The target was Thioredoxin-2 from Pelobates.

Target sequence: MIEVYDDDELRDKVKQCAGKLCVITFNSVGCGACKQTTKLLEGLSEQMPDVTFIKVDVKKADEFVQKYKISGVPAFMFLIDGVIAECFQGGNTDYLRKTIERLYSQC

Starting nanobody, numbered sequentially along the chain: QVQLQESGGGLVQAGGSLRLSCAASGSISDDNLRTWYRQAPGKQREWVATMLDDGVTRYASSVEGRFTLSRDNAKNTVYLQMNSLKPEDTAVYYCNLYDDDGNYWGQGTQVTVSS

Structure prediction before any mutation:
Amino acid sequence: MIEVYDDDELRDKVKQCAGKLCVITFNSVGCGACKQTTKLLEGLSEQMPDVTFIKVDVKKADEFVQKYKISGVPAFMFLIDGVIAECFQGGNTDYLRKTIERLYSQC
Amino acid sequence: QVQLQESGGGLVQAGGSLRLSCAASGSISDDNLRTWYRQAPGKQREWVATMLDDGVTRYASSVEGRFTLSRDNAKNTVYLQMNSLKPEDTAVYYCNLYDDDGNYWGQGTQVTVSS
Repeated sequence: MIEVYDDDELRDKVKQCAGKLCVITFNSVGCGACKQTTKLLEGLSEQMPDVTFIKVDVKKADEFVQKYKISGVPAFMFLIDGVIAECFQGGNTDYLRKTIERLYSQC
Repeated sequence: QVQLQESGGGLVQAGGSLRLSCAASGSISDDNLRTWYRQAPGKQREWVATMLDDGVTRYASSVEGRFTLSRDNAKNTVYLQMNSLKPEDTAVYYCNLYDDDGNYWGQGTQVTVSS
């Protein structure tokens, strides 16, 4: 999983996702639900190396947070071919896994 | 607890075919991912192919068009059909099962492709 540290890095990695599924997770330090969802995404990234998984601290992605109205963590943004397909917030690992698998099968 | 057993490895001439099997036993979740990896001596483990729980398959670019992943749900077994084998396909092949409860690995099966 790729970790980025500001909006510029995040934007650059999103551009590299053209023709692919890209999954962005917005986390924060001390978020218990983020630990659980991050563990899932790390496992999936090994099973799906052709998917780009990006992790960013919500406090370091202010441009994206403001533009897409992210109000809590963990939050997830899913892009197909550089276009936003879905977003959601919350620590439901089963829903997260099923969303990723469904979007992966559509690519 | 899940146990995985690979079989079907061996020695084959370039251009030949092999079919690998990975039988899973134990407490297997319905929603599992089945993956093949390979590792040649002195190299990092390399992803080969993944099957989603709905049967959709994805392949590494180095094997796409030559390898086919399939399954038999009654036997909890996935198969990797390897055609048009090349010397660079020589490796130990590992199967993996990933589900909500864990990440499980087989012991590996050797595939050797002679020129």

All structures and changes in binding described here were predicted, and none was measured.

V56T/Y98H gave a predicted loss against the starting design. In the binder, V56 of CDR2 had rested against target S105, while Y98 of CDR3 had lain across target L40, G43, L44 and Q47 and hydrogen-bonded to the L40 backbone. The mutant could not be placed reliably on the target, and the loss could not be assigned to either swap.

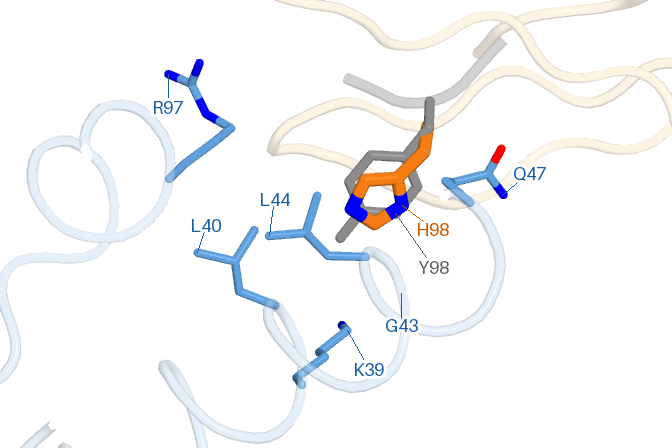
Y98H near target L40, G43, L44 and Q47, with the old side chain in gray, the new one in orange and target residues in blue. Only one of the repeated predictions is pictured each time, with dashes for its possible hydrogen bonds; the description keeps to bonds found in a majority of the models.

Predicted affinity was lower for L52Q/Y98H than for the start. Binder L52, in CDR2, had leaned on the ring of target Y104, and glutamine put a polar amide in place of that nonpolar side chain. With an uncertain binding pose and a second swap present, its share of the loss was unknown.

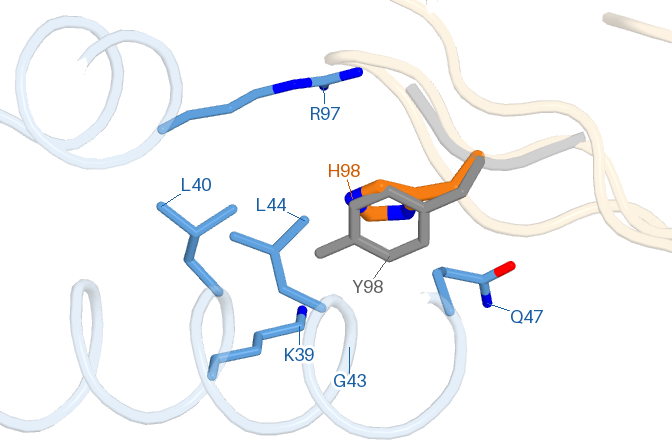
Y98H laid onto the earlier design's pose, beside target L40, G43, L44 and Q47.

L52M/Y98N underperformed the start in silico. Methionine kept binder position 52 hydrophobic, though more flexible, while asparagine removed the ring that had covered the target helix from L40 to Q47. Losing that cover may have mattered, but no dependable complex emerged to show it.

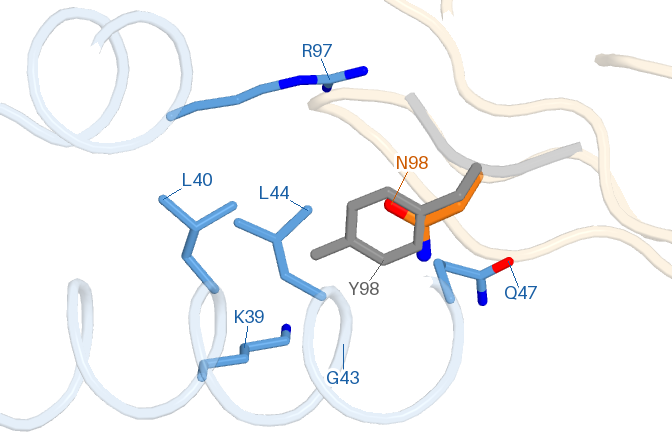
Y98N near target L40, L44 and Q47, overlaid on the earlier design's pose.

L33P/Y98F was expected to hurt binding. Binder L33, in CDR1, had touched target Q47, and proline would both shorten its reach and constrain the backbone. Phenylalanine kept the ring at 98 but lacked the hydroxyl suited to bonding with the target L40 backbone. The pose was too uncertain to separate these effects.

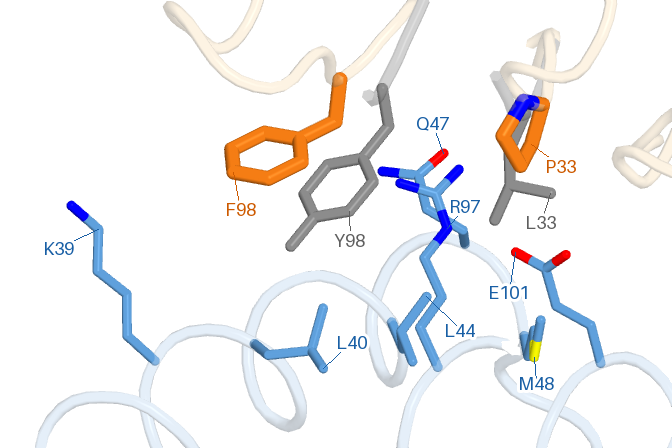
Y98F and L33P laid onto the earlier design's pose, with target L40, L44, Q47, M48 and R97.

L33P/D100L was predicted to be damaging. Binder D100, in CDR3, had formed a salt bridge with target R97 while sitting near the like charge of target D94, and leucine removed both the attraction and the repulsion. Again there was no trustworthy pose. Proline at 33 was common to this mutant and the previous one, which made it a suspect, but it was never tested alone.

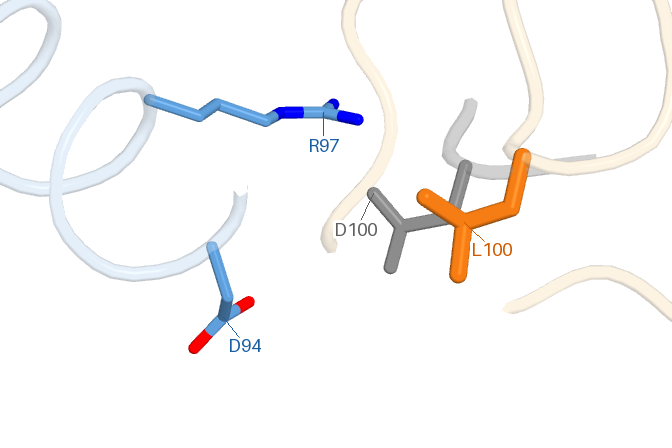
D100L beside target D94 and R97, overlaid on the earlier design's pose.

L33Y gave a predicted gain over the start. Where leucine had reached only target Q47, tyrosine also met L44, M48, R97 and E101 and hydrogen-bonded to E101. A large ring with a polar tip seemed well suited to spanning this partly greasy, partly charged space between two target helices. Binder Y37 lost its hydrogen bond to target Q47, and binder Y98 lost its bond to the target L40 backbone and its contact with L44, but the new contacts apparently outweighed these. This mutant became the current lead.

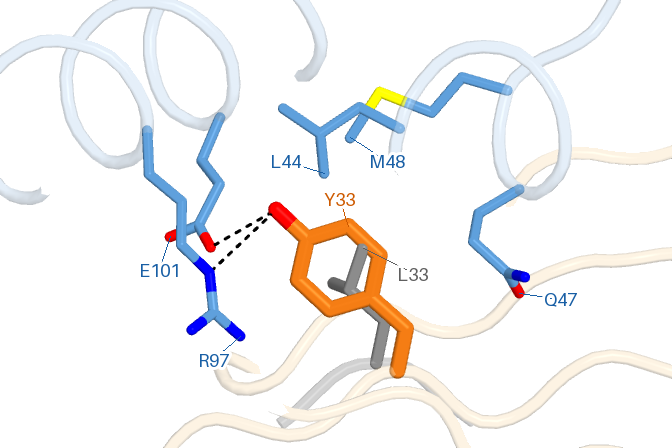
L33Y among target L44, Q47, M48, R97 and E101.

T50L/Y98S brought a large predicted loss against the current lead. Binder T50, in CDR2, had hydrogen-bonded to the backbone of target Q47, which a leucine side chain cannot do. Serine was also much smaller than the tyrosine that had lain against target G43 and Q47. Either change could have mattered, and the mutant had no reliable pose.

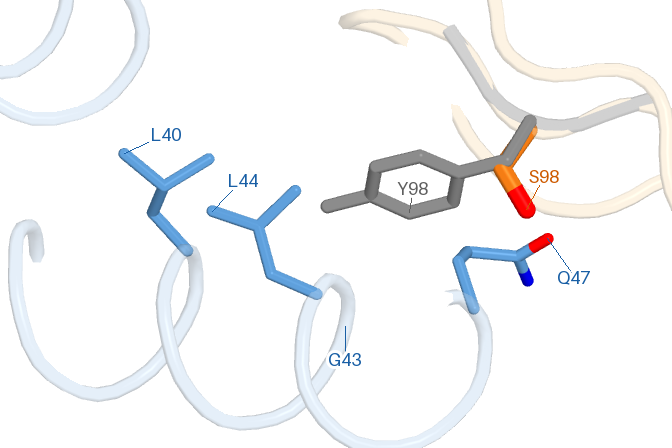
Y98S laid onto the earlier design's pose, near target L40, G43, L44 and Q47.

With L52K alone, predicted affinity was far lower. In the current lead, binder L52 sat against target E101 and Y104. Lysine might have paired with the glutamate, but no credible complex was found, so there were no new contacts to explain the result. One possibility was that this closely packed site accommodated a compact hydrophobic group better than a long, charged one.

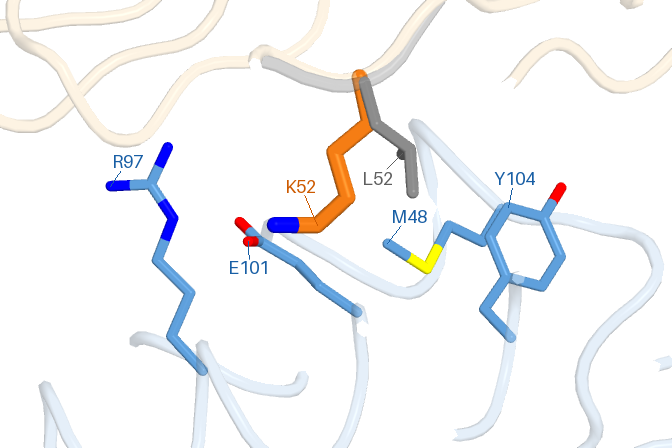
L52K with target M48, R97, E101 and Y104, overlaid on the earlier design's pose.

D53T/D100N strongly outperformed the current lead in silico. Binder D53, in CDR2, had made a salt bridge with target K98 but lay close to the like charge of E101. Threonine instead nestled against E101 and hydrogen-bonded to it. Binder N100 gave up the aspartate's salt bridge with target R97 and kept no stable contact. Elsewhere, binder R58 gained a hydrogen bond to the target C107 backbone and T50 settled against target Q47, while L52 lost touch with target E101.

Because the gain came despite the lost salt bridges, relief of repulsion near target E101 was a plausible cause, although neither swap was isolated. Both were carried forward.

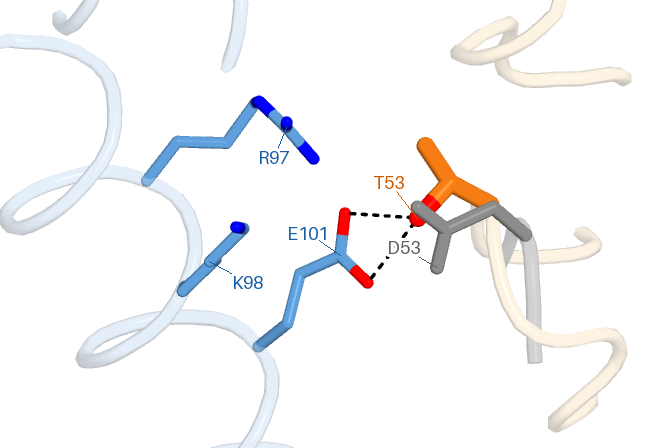
D53T beside target R97, K98 and E101.

D54E/N96L was predicted to be advantageous. Binder D54 had also been near the negative charge of target E101, whereas E54 had no persistent target contact. In CDR3, binder N96 had hydrogen-bonded to target Q47, and leucine instead lay against both E46 and Q47, whose side chains have nonpolar stems that can suit a hydrocarbon neighbour.

Binder D31 gained a salt bridge with target K98, and binder Y33 and T35 gained hydrogen bonds to target R97 and the Q47 backbone, respectively. Some contacts went, including the bond from binder T53 to target E101. The credit could not be divided between the swaps, and the pair joined the current lead.

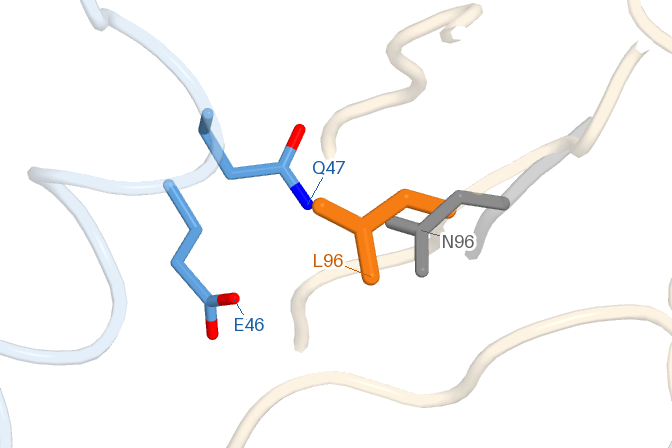
N96L next to target E46 and Q47.

L96D was expected to hurt badly. Aspartate restored a hydrogen bond to target Q47 but gave up the leucine's snug contact with E46 and Q47, and it put a negative charge near E46. Binder T35 lost its contact with the target Q47 side of the site, including the backbone hydrogen bond, and a new salt bridge from binder R58 to target D50 did not compensate. Nonpolar contact appeared to be worth more at 96 than a hydrogen bond from a charged group.

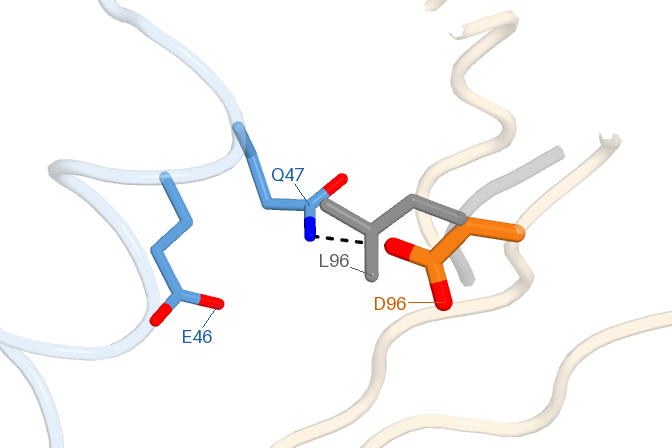
L96D next to target E46 and Q47.

Y98H, on its own, was predicted to be tolerated, with about the same standing as the current lead. Binder Y98 had covered target L40, G43, L44 and Q47, and the smaller histidine ring kept L44 and Q47. Binder Y33 also lost its contact with target Q47. A flat aromatic side chain seemed sufficient here, which cautioned against blaming histidine for the earlier paired losses, though those arose in a different background. Tyrosine was retained.

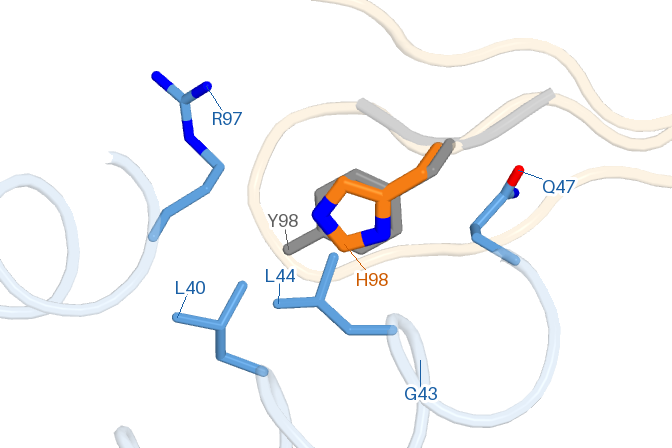
Y98H with target L40, G43, L44, Q47 and R97.

For L52S/L97S, predicted affinity was lower. Binder L52 had been seated against target M48, E101 and Y104, while serine hydrogen-bonded to E101 and kept close contact only with Y104. Binder position 97 merely grazed target Q47 before and after. Binder T53 regained its bond to target E101, but D31 lost its salt bridge to target K98 and Y33 let go of target R97. Reduced hydrophobic contact at 52 was a reasonable explanation, though an effect of L97S on the CDR3 loop could not be excluded.

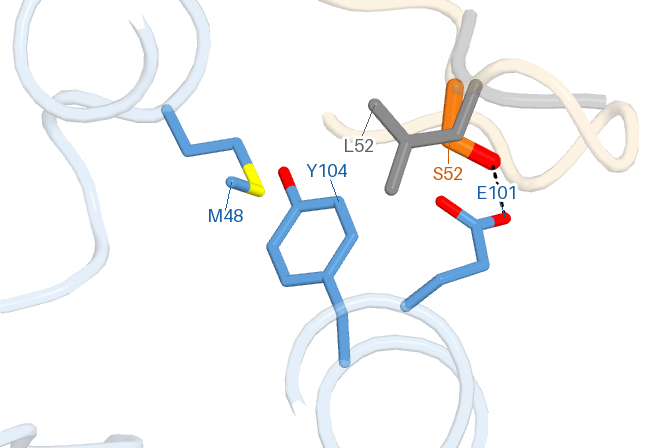
L52S near target M48, E101 and Y104.

V56L/N103Y fell far below the current lead in silico. Leucine at binder position 56 met the same target residues as valine, Y104 and S105. Binder N103, in CDR3, had hydrogen-bonded to target E46, Q47 and the G43 backbone. Tyrosine kept the G43 bond and added others to the K39 and L40 backbone, but lost E46 and Q47. Binder T35 also lost its backbone bond and close contact with target Q47, and L52 drew away from target E101. Disruption of the network around Q47 seemed the likelier cause, although V56L could have contributed.

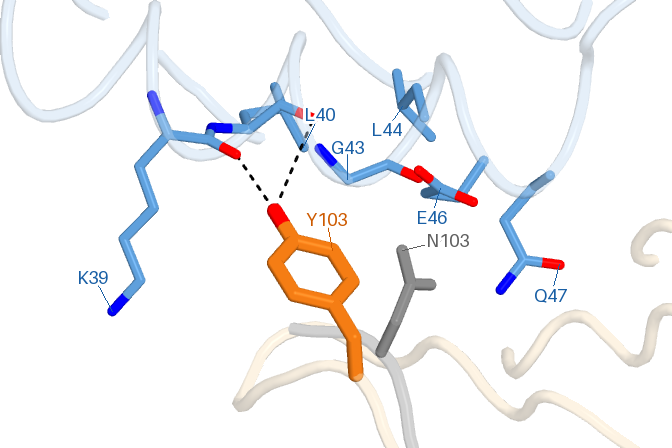
N103Y along target K39, L40, G43, L44, E46 and Q47.

Y98V was predicted to be severely damaging. Valine still touched target G43 and Q47 but no longer reached L40 or L44. Nearby contacts rearranged: binder Y33 traded its close fit against target Q47 for a backbone hydrogen bond, T35 lost its bond to the Q47 backbone, and framework W47 lost target D50. Compared with histidine, this suggested that a short, branched side chain was a poor substitute for a ring, however hydrophobic it was.

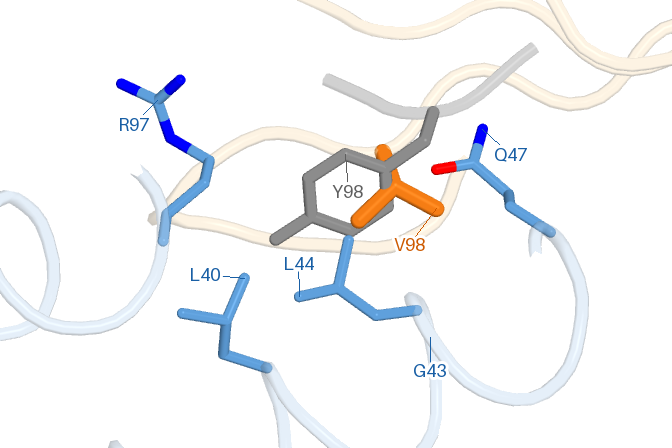
Y98V with target L40, G43, L44, Q47 and R97.

Y98D produced a predicted loss. Of the tyrosine's target contacts, aspartate kept only Q47, and it formed a salt bridge with R97. Binder N100 also bonded to target R97, but binder D31 lost its salt bridge and Y33 its hydrogen bond to that same arginine. The new charge pair thus seemed to displace existing interactions while leaving L40 and L44 uncovered. It may nonetheless explain why the loss was milder than with valine.

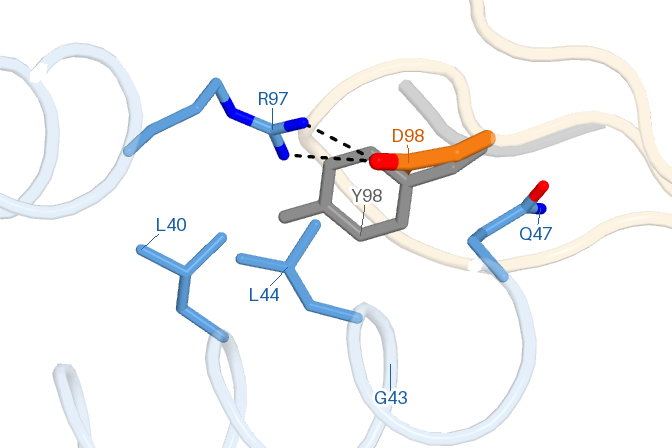
Y98D with target L40, G43, L44, Q47 and R97.

Predicted affinity was much lower with R58G/L96F. Binder R58, in CDR2, had lain against target Y104 and hydrogen-bonded to the backbone of Y104 and C107, whereas glycine only brushed Y104. Phenylalanine at 96 kept the leucine's contacts with target E46 and Q47, but binder Y37 lost its close contact with target E46, and N103 came away from target G43. Both the missing arginine at the target's C-terminus and crowding by the larger ring were plausible causes.

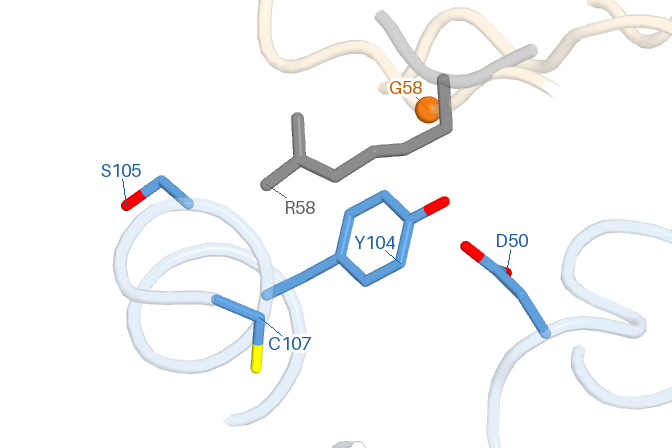
R58G near target D50, Y104, S105 and C107.

L96P resulted in a large predicted loss. Binder L96 had rested against target E46 and Q47, and with proline there was no convincing pose. Proline is nonpolar but short and has no backbone NH, so it may have both lost that contact and distorted the strand leading into CDR3.

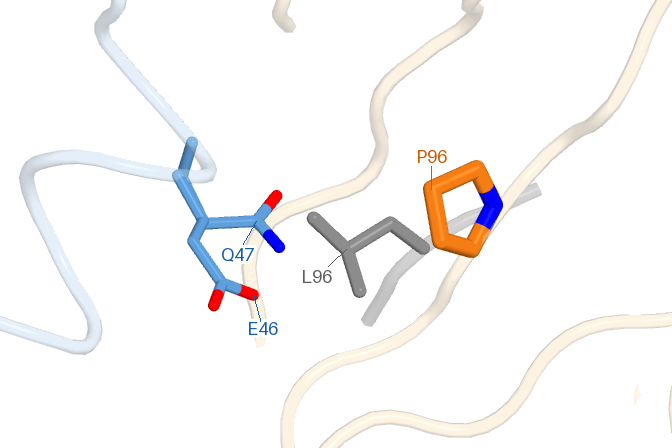
L96P laid onto the earlier design's pose, beside target E46 and Q47.

The best design overall was L33Y/D53T/D54E/N96L/D100N, which far outperformed the start in silico and had a confidently modelled interface.

Final sequence: QVQLQESGGGLVQAGGSLRLSCAASGSISDDNYRTWYRQAPGKQREWVATMLTEGVTRYASSVEGRFTLSRDNAKNTVYLQMNSLKPEDTAVYYCLLYDNDGNYWGQGTQVTVSS

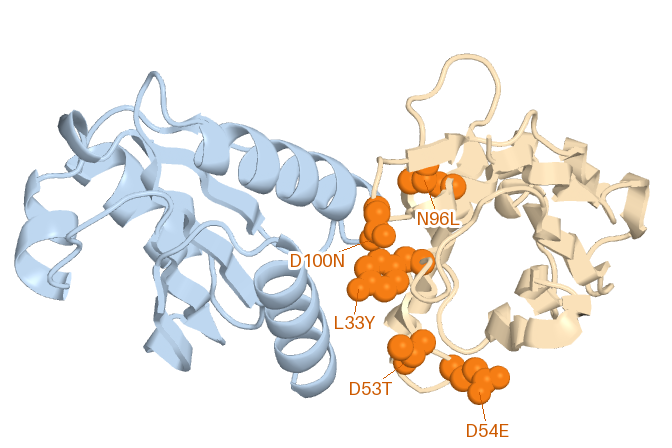
The final complex, with the target in pale blue, the binder in pale orange and side chains that differ from the start as orange spheres.

The predictions favored a binder that surrounded target Q47 and also reached the helix running from R97 to S105. On the binder, that meant tyrosine at 33 to span the two helices, leucine at 96 against target E46 and Q47, and an aromatic ring at 98, with tyrosine and histidine about equal. Leucine was preferred at 52, against target M48, E101 and Y104.

Other binder contacts were present in the final model without being tested singly. T35, Y37, T50 and N103 supplied hydrogen bonds around target E46 and Q47, and W47 covered target P49 and D50. V56 and R58 held the target's C-terminal end, while D31 paired with target R97 and K98.

The predictions also favored neutral residues at binder positions 53 and 100, as a pair, and less negative charge close to target E101. They went against lysine at 52, aspartate or proline at 96, and valine or aspartate at 98. Proline at 33 and replacements of T50, R58 or N103 appeared only in losing combinations, so the case against them was weaker. A new hydrogen bond or salt bridge generally did not pay for predicted binding when it cost a well-fitted leucine or aromatic ring.